Stepwise mutation of an antibody Fv directed at a bacterial HMA domain-containing protein

Two cysteines separated by only two residues marked the site studied here, on an HMA domain-containing protein from Bacteria; in this family such a pair commonly binds metal ions. The binder was an antibody Fv, with its heavy chain variable domain called HC and its light chain variable domain LC. Structures and binding outcomes alike were computed, and none was measured. Residues were numbered sequentially along each chain as shown, not by an antibody scheme.

Target sequence: MNDLTFAVSGLTCQGCVRSVTKAIQKSDPQAQVEVNLDEMKLKAQTQLSAAELQARIEAAGFSGHEIAV

Starting Fv, the first running best: VH: QVQLVQSGAEVKKPGASVKVSCKASGYTFTKANISWVRQAPGQGIEWMGWIIPDNGNANYAQKVQGRVTMTTDRSTSTAYMDLRSLRSDDTAVYYCARYGPEPIGSGRLTKAKFVWGQGTTVTVSS VL: DVVMTQSPLSLPVTLGQPASISCRSSQSLVDSDGNSLLNWFQQRPGQSPRRLIYKASSRVSGVPDRFSGSGSGTDFTLKISRVEAEDVGFYYCMQMVEISFTFGGGTKVEIK

Folding the sequences together gives this model.
């Protein structure tokens, strides 16, 4: 399990959160995803690597970059 | 200081097109979305769509789907909204807006905020 | 699309009196955390919009405390406890629940 934090442009609404969460869980059904819309941050507890998580965010149509804790 | 500066007023005839520019400064252009809205005279604000500069993906409101194209030029930090097949009810002030964190120095960022362009008046009349 | 309905369309007020603006949405604006994703904007004459309230009741930093928001779900209210001359302008609610953001029709506040 990796604890990953991403800054994600485009996460402006609840519909966006649902879309990106669904894209991540398609590759890791057990992933726990939290989004802070005020900070435009996504936190994930997932078996995916940072590169894989970034790819899932991009597959949902958004743009994300890992940020340090 | 985050700033959005838009192109000047336009007068168009029905059937023409208009392309409004929105030059951004004071932040990394790819780190926030650019939204476009419009406001017809005496009317409310209507969302037209948004674009993610980092990947070029755009989402458009249904009412303007098929007539609007939103683009960016990363080298000039400029967003564009191109509206085609203009009708008289497209007469409005068009605004770009940025939603996202802003730098406040020492590597710190605010919570996500709106910053608006000054508006561009587009008049469509026959 | 989420339809946002504001009332009144015009709100003449006496200086120092309270003002109240209503906004109703065609569907619930509640997110998965229980927050209502409803914003209030002010647009002074000749200016771009300025956000006053987010999440229905949270005041943006620098917005005077005479502005307050309330409500949840589908029914929302913006209140100005004591109207000042600088409060003249248009007020809009906006939802951020769906990708297609939508605004209310606006309320003109003016001093009578």
């Amino acid at each position: 399990m990796n604890d990953l934090t991403f800054a994600v442009s485009g996460l402006t609404c609840q519909g966006c959160v649902r879309s990106v969460t669904k894209a991540i869980q398609k590759s890791d059904p057990q992933a726990q995803v939290e989004v802070n819309l005020d900070e435009m941050k996504l936190k994930a507890q997932t078996q995916l690597s940072a590169a894989e998580l970034q790819a899932r965010i991009e597959a949902a149509g958004f743009s994300g970059h890992e940020i340090a804790v | 200081q985050v700033q959005l500066v838009q192109s000047g007023a336009e007068v168009k005839k029905p059937g023409a097109s208009v392309k409004v520019s929105c030059k951004a400064s004071g932040y990394t252009f790819t780190k926030a979305n650019i939204s476009w809205v419009r406001q017809a005279p005496g009317q409310g604000i209507e969302w037209m769509g948004w674009i993610i500069p980092d990947n070029g993906n755009a989402n458009y409101a249904q009412k303007v789907q098929g007539r609007v194209t939103m683009t960016t030029d990363r080298s000039t930090s400029t967003a564009y909204m191109d509206l085609r097949s203009l009708r008289s009810d497209d007469t409005a002030v068009y605004y770009c807006a940025r939603y996202g964190p802003e730098p406040i120095g020492s590597g710190r960022l605010t919570k996500a905020k709106f910053v608006w362009g000054q508006g561009t008046t587009v008049t469509v009349s026959s | 699309d989420v339809v946002m309905t504001q009332s009144p369309l015009s709100l003449p007020v006496t200086l120092g009196q309270p003002a109240s603006i209503s906004c109703r949405s065609s569907q619930s604006l509640v997110d998965s955390d229980g927050n209502s994703l409803l914003n209030w904007f002010q647009q002074r004459p000749g200016q771009s919009p300025r956000r006053l309230i987010y999440k229905a009741s949270s005041r943006v930093s620098g917005v005077p405390d005479r502005f307050s928001g309330s409500g949840s779900g589908t029914d929302f209210t913006l209140k100005i406890s004591r109207v000042e001359a600088e409060d003249v302008g248009f007020y809009y609610c906006m939802q951020m629940v769906e990708i297609s953001f939508t605004f209310g029709g606006g309320t003109k506040v003016e001093i009578k």

The cysteines were target Cys13 and Cys16. In the starting model, HC Asn33 and HC Trp50 met target Gly10, while HC Asp54 and HC Asn55 reached the stretch from Gly61 to His65. HC Tyr99 lay on target Thr12 and Met40. The LC covered the other side of the cysteine loop, around target Gln14 and Arg18. Each step below was compared with the running best at that point.

Step 1 tested LC V97P, in CDR-L3. Taken alone, the V97P variant was predicted to bind the target far less tightly than the running best, which stayed unchanged. Val97 had paired backbone to backbone with target Gln14 and Gly15. The variant's own pose was too uncertain to show what replaced that pairing. Proline's ring restricts the backbone, so a disturbed pairing is a reasonable inference.

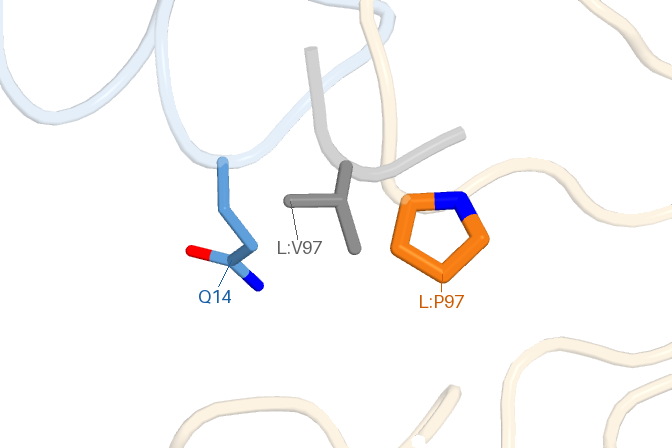
Close-up of LC V97P with target residue Gln14; the old side chain is gray, the new one orange and the target's residues blue. Throughout, dashed lines are the polar contacts of just the one model drawn; only those that persist from model to model count as bonds in the text.

Step 2 tested HC D54W, in CDR-H2. The D54W variant's predicted affinity was much lower than that of the running best, and the mutation was not kept. Asp54 had hydrogen-bonded to target Ser63 and His65 and had also packed against Ser63. No reliable placement was obtained for Trp54. Presumably a large aromatic side chain was a poor substitute for a small acidic one beside these polar residues.

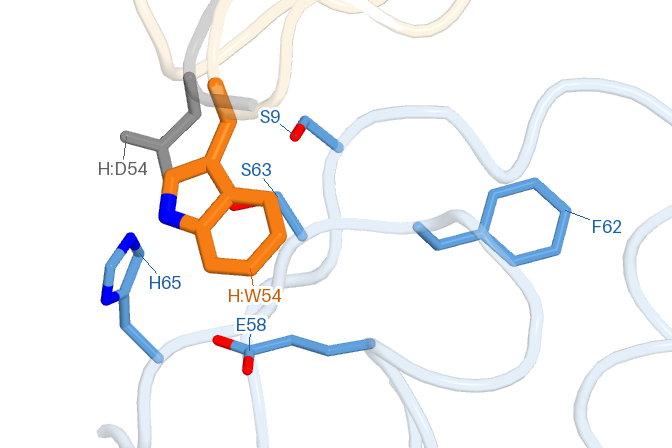
Close-up of HC D54W, laid onto the earlier design's pose, with target residues Ser9, Glu58, Phe62, Ser63 and His65.

Step 3 combined HC D54G with LC L37H, the latter in CDR-L1. In the modelling, the pair appeared to compromise binding, and the running best stood. Asp54 had made the Ser63 and His65 contacts just described, and LC Leu37 had packed on target Gln14. The new contacts could not be read with confidence. Glycine has no side chain with which to replace those of Asp54, which may have contributed, but the two mutations were not separated.

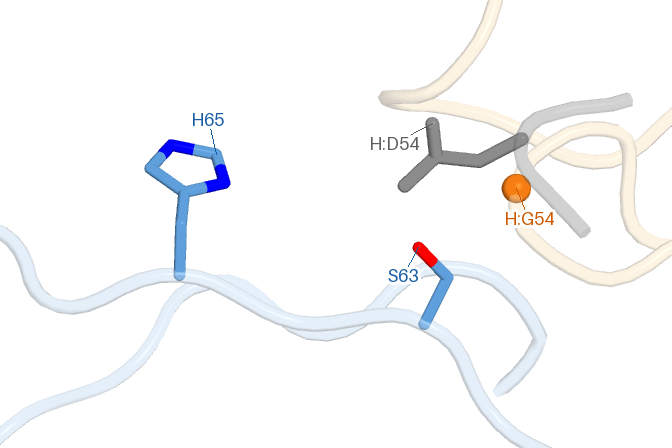
Close-up of HC D54G with target residues Ser63 and His65.

Step 4 combined HC D54S with LC F101M, the latter in CDR-L3. The predicted call was a large reduction in binding, so neither mutation was carried forward. Before the change, Asp54 had bonded to target Ser63 and His65, and LC Phe101 had packed on target Thr12. The model left the new side chains' contacts unresolved. Serine is polar but shorter than aspartate and uncharged, while methionine is not aromatic; either loss might have mattered.

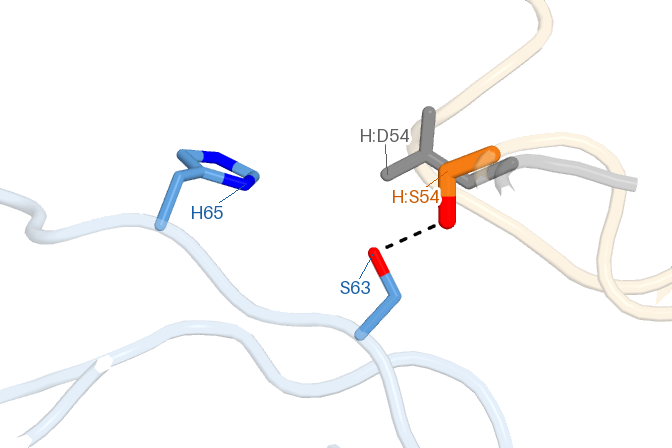
Close-up of HC D54S with target residues Ser63 and His65.

Step 5 combined HC N33R, in CDR-H1, with HC D54Y. Taken together, the two were predicted to bind the target far less tightly than the running best, which was retained. The Asn33 side chain had hydrogen-bonded to the backbone of target Gly10, and Asp54 had served Ser63 and His65. The variant's interface was not predicted clearly enough for comparison. Both replacements were much bulkier than the originals, so crowding was a plausible cause, though its source could not be assigned.

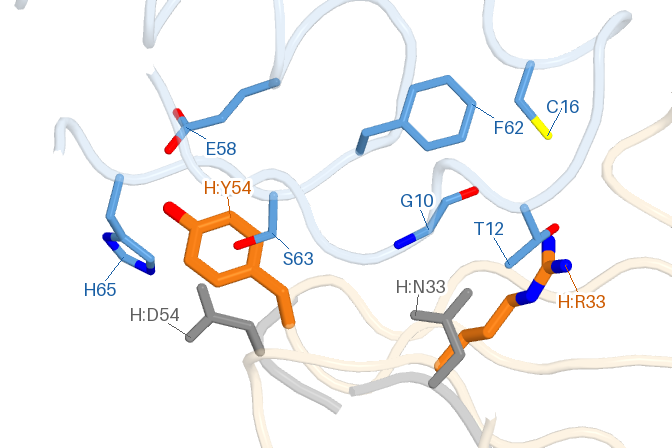
Close-up of HC N33R and HC D54Y, laid onto the earlier design's pose, with target residues Gly10, Thr12, Cys16, Glu58, Phe62, Ser63 and His65.

Step 6 combined HC Y99N, in CDR-H3, with LC M96K, in CDR-L3. The double variant's predicted affinity was much lower than that of the running best, and both mutations were dropped. HC Tyr99 had packed on target Thr12 and Met40, and LC Met96 had also packed on Thr12. Their replacements had no dependable modelled contacts. The pair exchanged an aromatic and a nonpolar side chain for a small polar and a charged one, which probably weakened packing around Thr12.

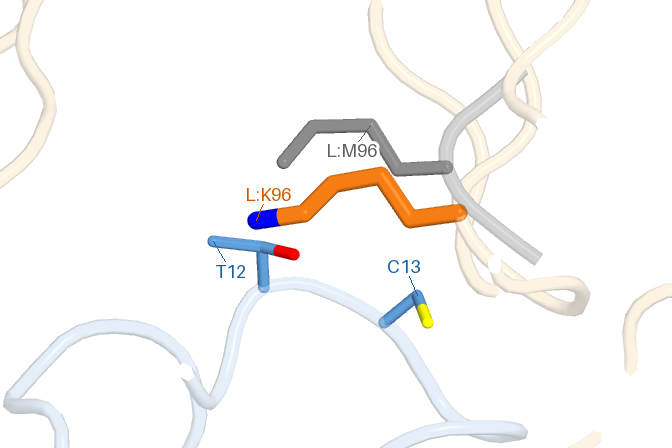
Close-up of LC M96K with target residues Thr12 and Cys13.

Step 7 tested HC L109R, in CDR-H3. In the modelling, L109R appeared to boost binding, and it was carried forward into a new running best. Leu109 had no steady contact with the target, whereas the Arg109 side chain hydrogen-bonded to the backbone of target Glu39. HC Asp54 lost its bond to target His65 but kept Ser63. Arginine's positive charge probably also suited the acidic neighborhood of target Asp38 and Glu39.

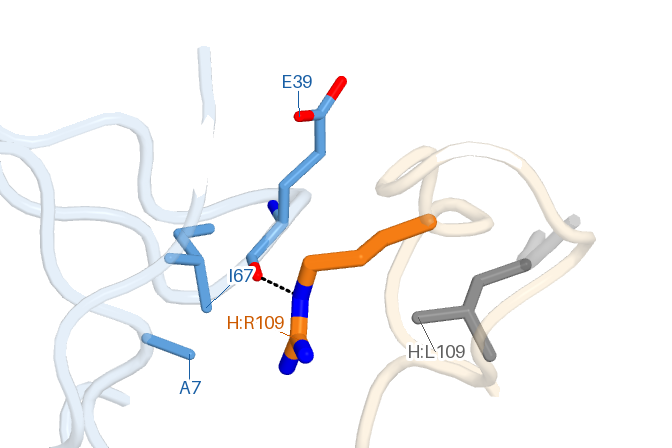
Close-up of HC L109R with target residues Ala7, Glu39 and Ile67.

Step 8 returned to LC position 97 with V97F. The predicted call was enhanced binding, and V97F joined the running best. The backbone pairing with target Gln14 and Gly15 persisted, and the new ring also packed on Gln14. LC Met96 no longer packed on target Thr12. The larger aromatic surface offered a likely reason for the gain.

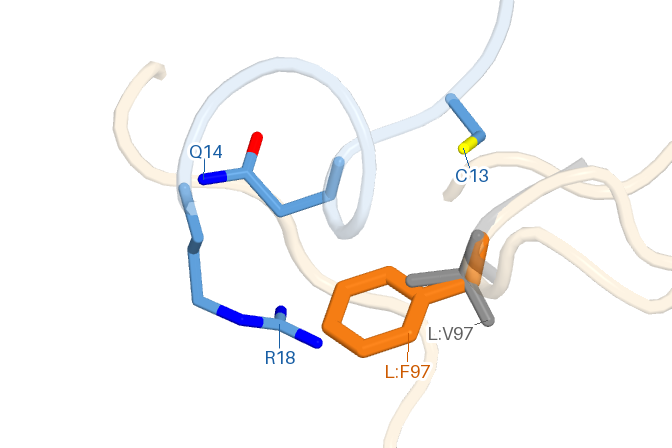
Close-up of LC V97F with target residues Cys13, Gln14 and Arg18.

Step 9 combined HC K31L, in CDR-H1, with HC E102D, in CDR-H3. Together they were predicted to bind the target more tightly than the running best, and both were kept. Lys31 had only grazed target His65, and Leu31 made similarly slight contact with target Ser9. Position 102 had no steady target contact before or after. The neighboring HC Thr30 gained a hydrogen bond from its backbone to Ser9, but these modest changes did not show which mutation helped.

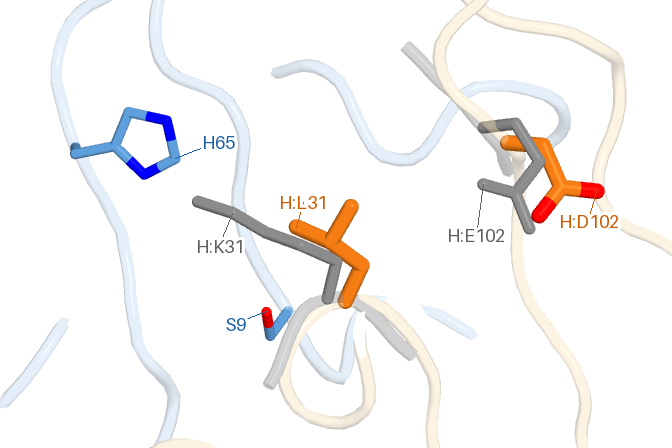
Close-up of HC K31L and HC E102D with target residues Ser9 and His65.

Step 10 combined LC D31G, in CDR-L1, with LC F97Y. The double variant's affinity was predicted to be higher than that of the running best, and both mutations were carried forward. Asp31 had packed on target Gln14, and Gly31 kept only a marginal contact there. Tyr97 retained the backbone pairing and the packing on Gln14 and added a hydrogen bond to target Arg18. LC Leu37 also came to pack on the target's own Leu37. Tyrosine's added hydroxyl plausibly helped, although the contribution of D31G was not isolated.

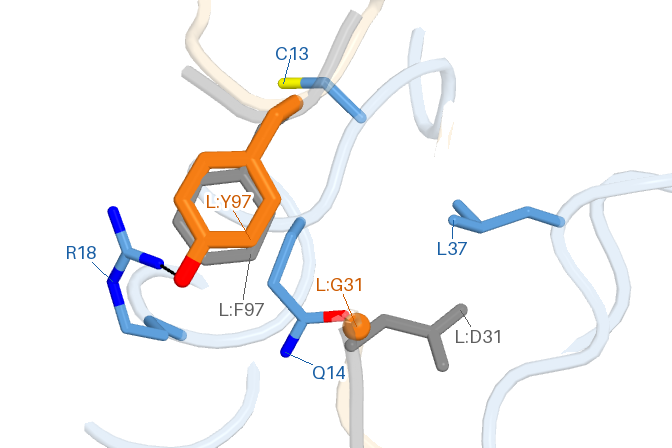
Close-up of LC F97Y and LC D31G with target residues Cys13, Gln14, Arg18 and Leu37.

Step 11 tested LC I99V, in CDR-L3. In the modelling, I99V appeared to be neutral, and the running best kept Ile99. Ile99 had packed on target Cys13 and Gly15, while Val99 packed on Cys13 alone. Valine is only slightly smaller and equally nonpolar, which fits the small predicted effect.

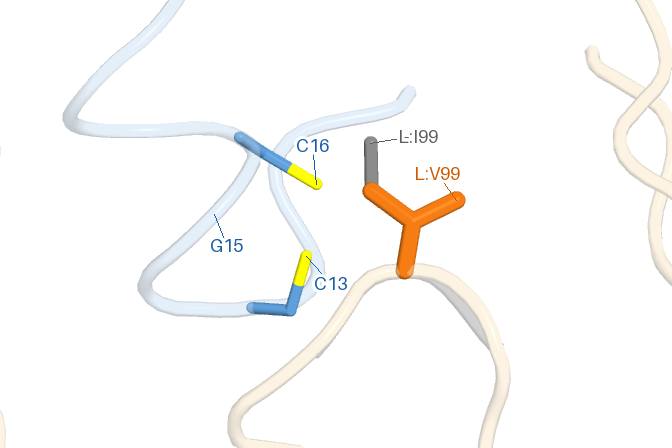
Close-up of LC I99V with target residues Cys13, Gly15 and Cys16.

Step 12 combined HC T30F with HC Y99I. The predicted call was a large reduction in binding, and neither mutation was kept. The Thr30 backbone bond to target Ser9 disappeared, leaving Phe30 with slight contacts to Ser9 and His65. Ile99 made only weak contact with Thr12 and Met40, where Tyr99 had packed. HC Asp54 regained its bond to His65 and LC Met96 its packing on Thr12, yet these gains did not offset the predicted loss. The missing aromatic ring at position 99 may have contributed.

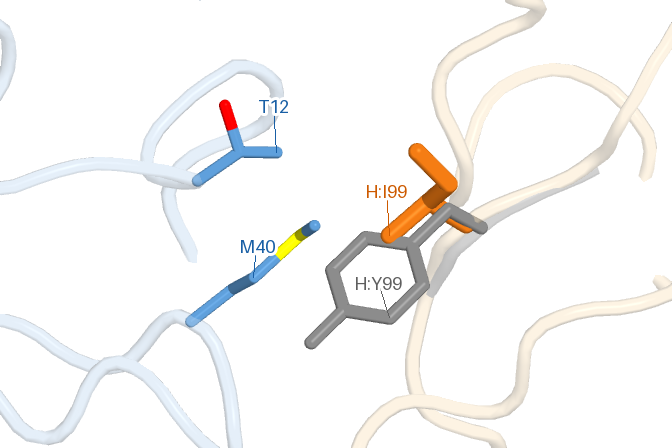
Close-up of HC Y99I with target residues Thr12 and Met40.

Step 13 tested HC I52V, in CDR-H2. Taken alone, the I52V variant was predicted to bind the target less tightly than the running best, so Ile52 was retained. Ile52 had packed on target Ser9, Gly10 and Phe62, whereas Val52 made only faint contacts nearby. The Thr30 backbone bond to Ser9 and the packing of HC Asn55 on Ser63 were also lost. HC Asn57 gained packing on Gly61, and HC Lys111 gained a salt bridge with target Asp38. Valine's smaller side chain probably filled this spot less well.

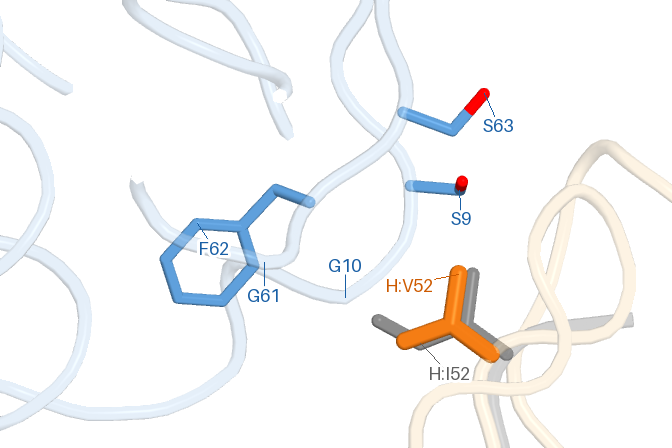
Close-up of HC I52V with target residues Ser9, Gly10, Gly61, Phe62 and Ser63.

Step 14 combined HC D54N with HC N55S, both in CDR-H2. The pair's predicted affinity was lower than that of the running best, which was left unchanged. Asn54 preserved both the hydrogen bond to target Ser63 and the packing there. Ser55 made only slight contacts where the Asn55 side chain had bonded to the backbone of Gly61 and Phe62 and packed on Ser63. The Thr30 backbone bond to Ser9 was lost as well. Serine's shorter side chain may explain part of the result, but the removal of charge at position 54 could not be excluded.

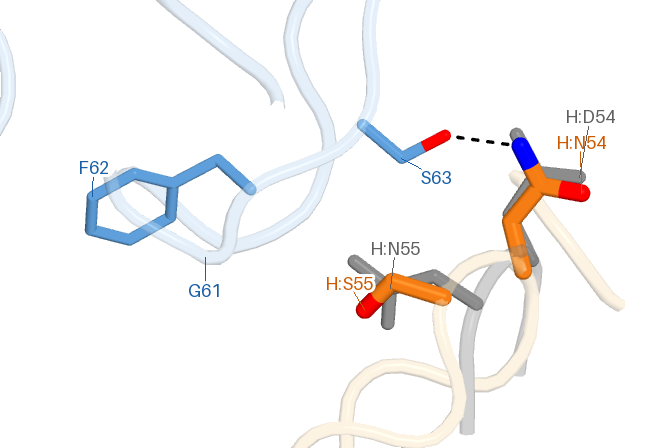
Close-up of HC N55S and HC D54N with target residues Gly61, Phe62 and Ser63.

Step 15 tested HC Y99P. In the modelling, Y99P appeared to compromise binding severely, and Tyr99 stayed. Pro99 had no steady target contact in place of the packing on Thr12 and Met40. Elsewhere in CDR-H3, the Arg109 bond to Glu39, the Lys111 packing on Asp38 and the Ala112 backbone pairing with Asp38 all vanished. Proline lacks an aromatic ring and restricts the backbone, so both the local packing and the loop's shape may have suffered.

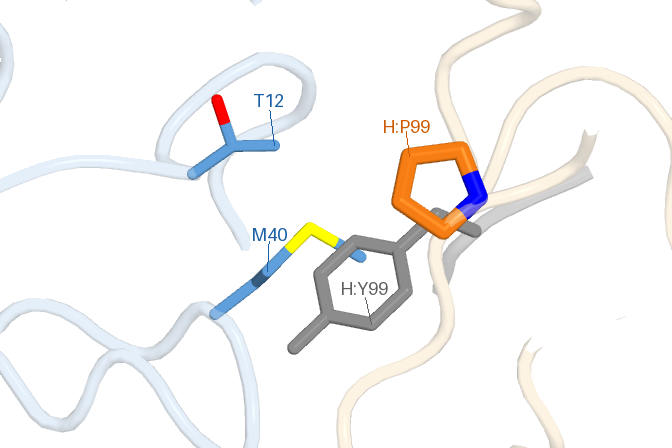
Close-up of HC Y99P with target residues Thr12 and Met40.

Step 16 combined LC S32L, in CDR-L1, with LC Y97R. The predicted call was a large reduction in binding, and neither mutation was adopted. Leu32 kept the backbone hydrogen bond to target Gln14 but exchanged Ser32's other bond to that residue for packing. Arg97 kept the backbone pairing with Gln14 and Gly15 but lost both the packing on Gln14 and the bond to target Arg18. LC Leu37 no longer packed on the target's Leu37. Like charges at LC position 97 and target Arg18 probably disfavored the change, though S32L was not tested separately.

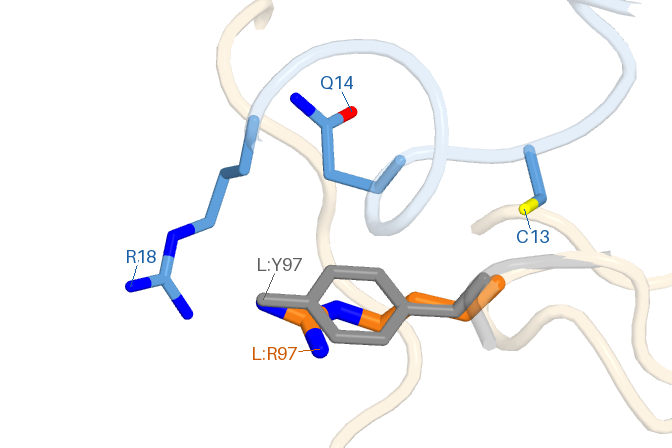
Close-up of LC Y97R with target residues Cys13, Gln14 and Arg18.

The overall best was the variant from step 10, carrying HC K31L, E102D and L109R with LC D31G and V97Y. It was predicted to bind far better than the starting Fv, with moderate confidence in its modelled interface.

Final Fv: VH: QVQLVQSGAEVKKPGASVKVSCKASGYTFTLANISWVRQAPGQGIEWMGWIIPDNGNANYAQKVQGRVTMTTDRSTSTAYMDLRSLRSDDTAVYYCARYGPDPIGSGRRTKAKFVWGQGTTVTVSS VL: DVVMTQSPLSLPVTLGQPASISCRSSQSLVGSDGNSLLNWFQQRPGQSPRRLIYKASSRVSGVPDRFSGSGSGTDFTLKISRVEAEDVGFYYCMQMYEISFTFGGGTKVEIK

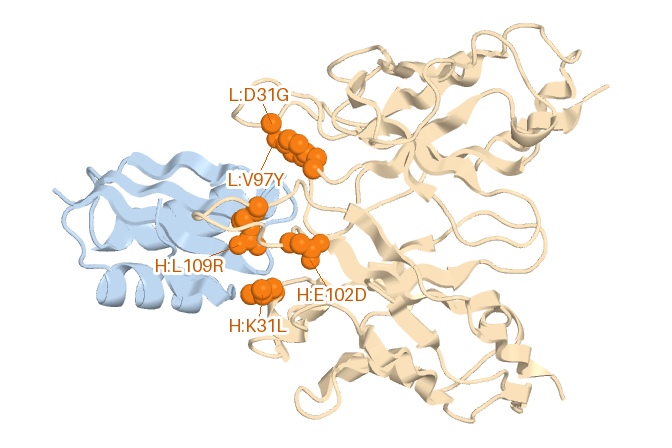
The whole final complex, with the target pale blue, the binder pale orange and the side chains that differ from the start shown as orange spheres.

For this target, the predictions favored an aromatic side chain at HC position 99, packed on target Thr12 and Met40. Proline alone was predicted to be strongly harmful there, and asparagine and isoleucine fared as badly in pairs. HC position 52 favored isoleucine over the smaller valine. HC position 54 favored aspartate: tryptophan alone was predicted to be much worse, and every other replacement fell short in combination. Because asparagine preserved the Ser63 contacts, its poor showing beside N55S remained ambiguous. The side chains of HC Asn33 and Asn55, which bonded to the target's backbone, also seemed worth keeping, though neither was tested alone.

Near target Asp38 and Glu39, the predictions favored a basic side chain, as with Arg109 on the HC. At LC position 97, they favored an aromatic residue that preserved the backbone pairing with target Gln14 and Gly15. Phenylalanine was supported alone and tyrosine alongside D31G, whereas proline was disfavored alone and arginine alongside S32L. LC position 99 tolerated either isoleucine or valine. The main things to avoid were proline at the two tested loop positions, loss of the ring at HC position 99 and, more tentatively, added positive charge facing target Arg18.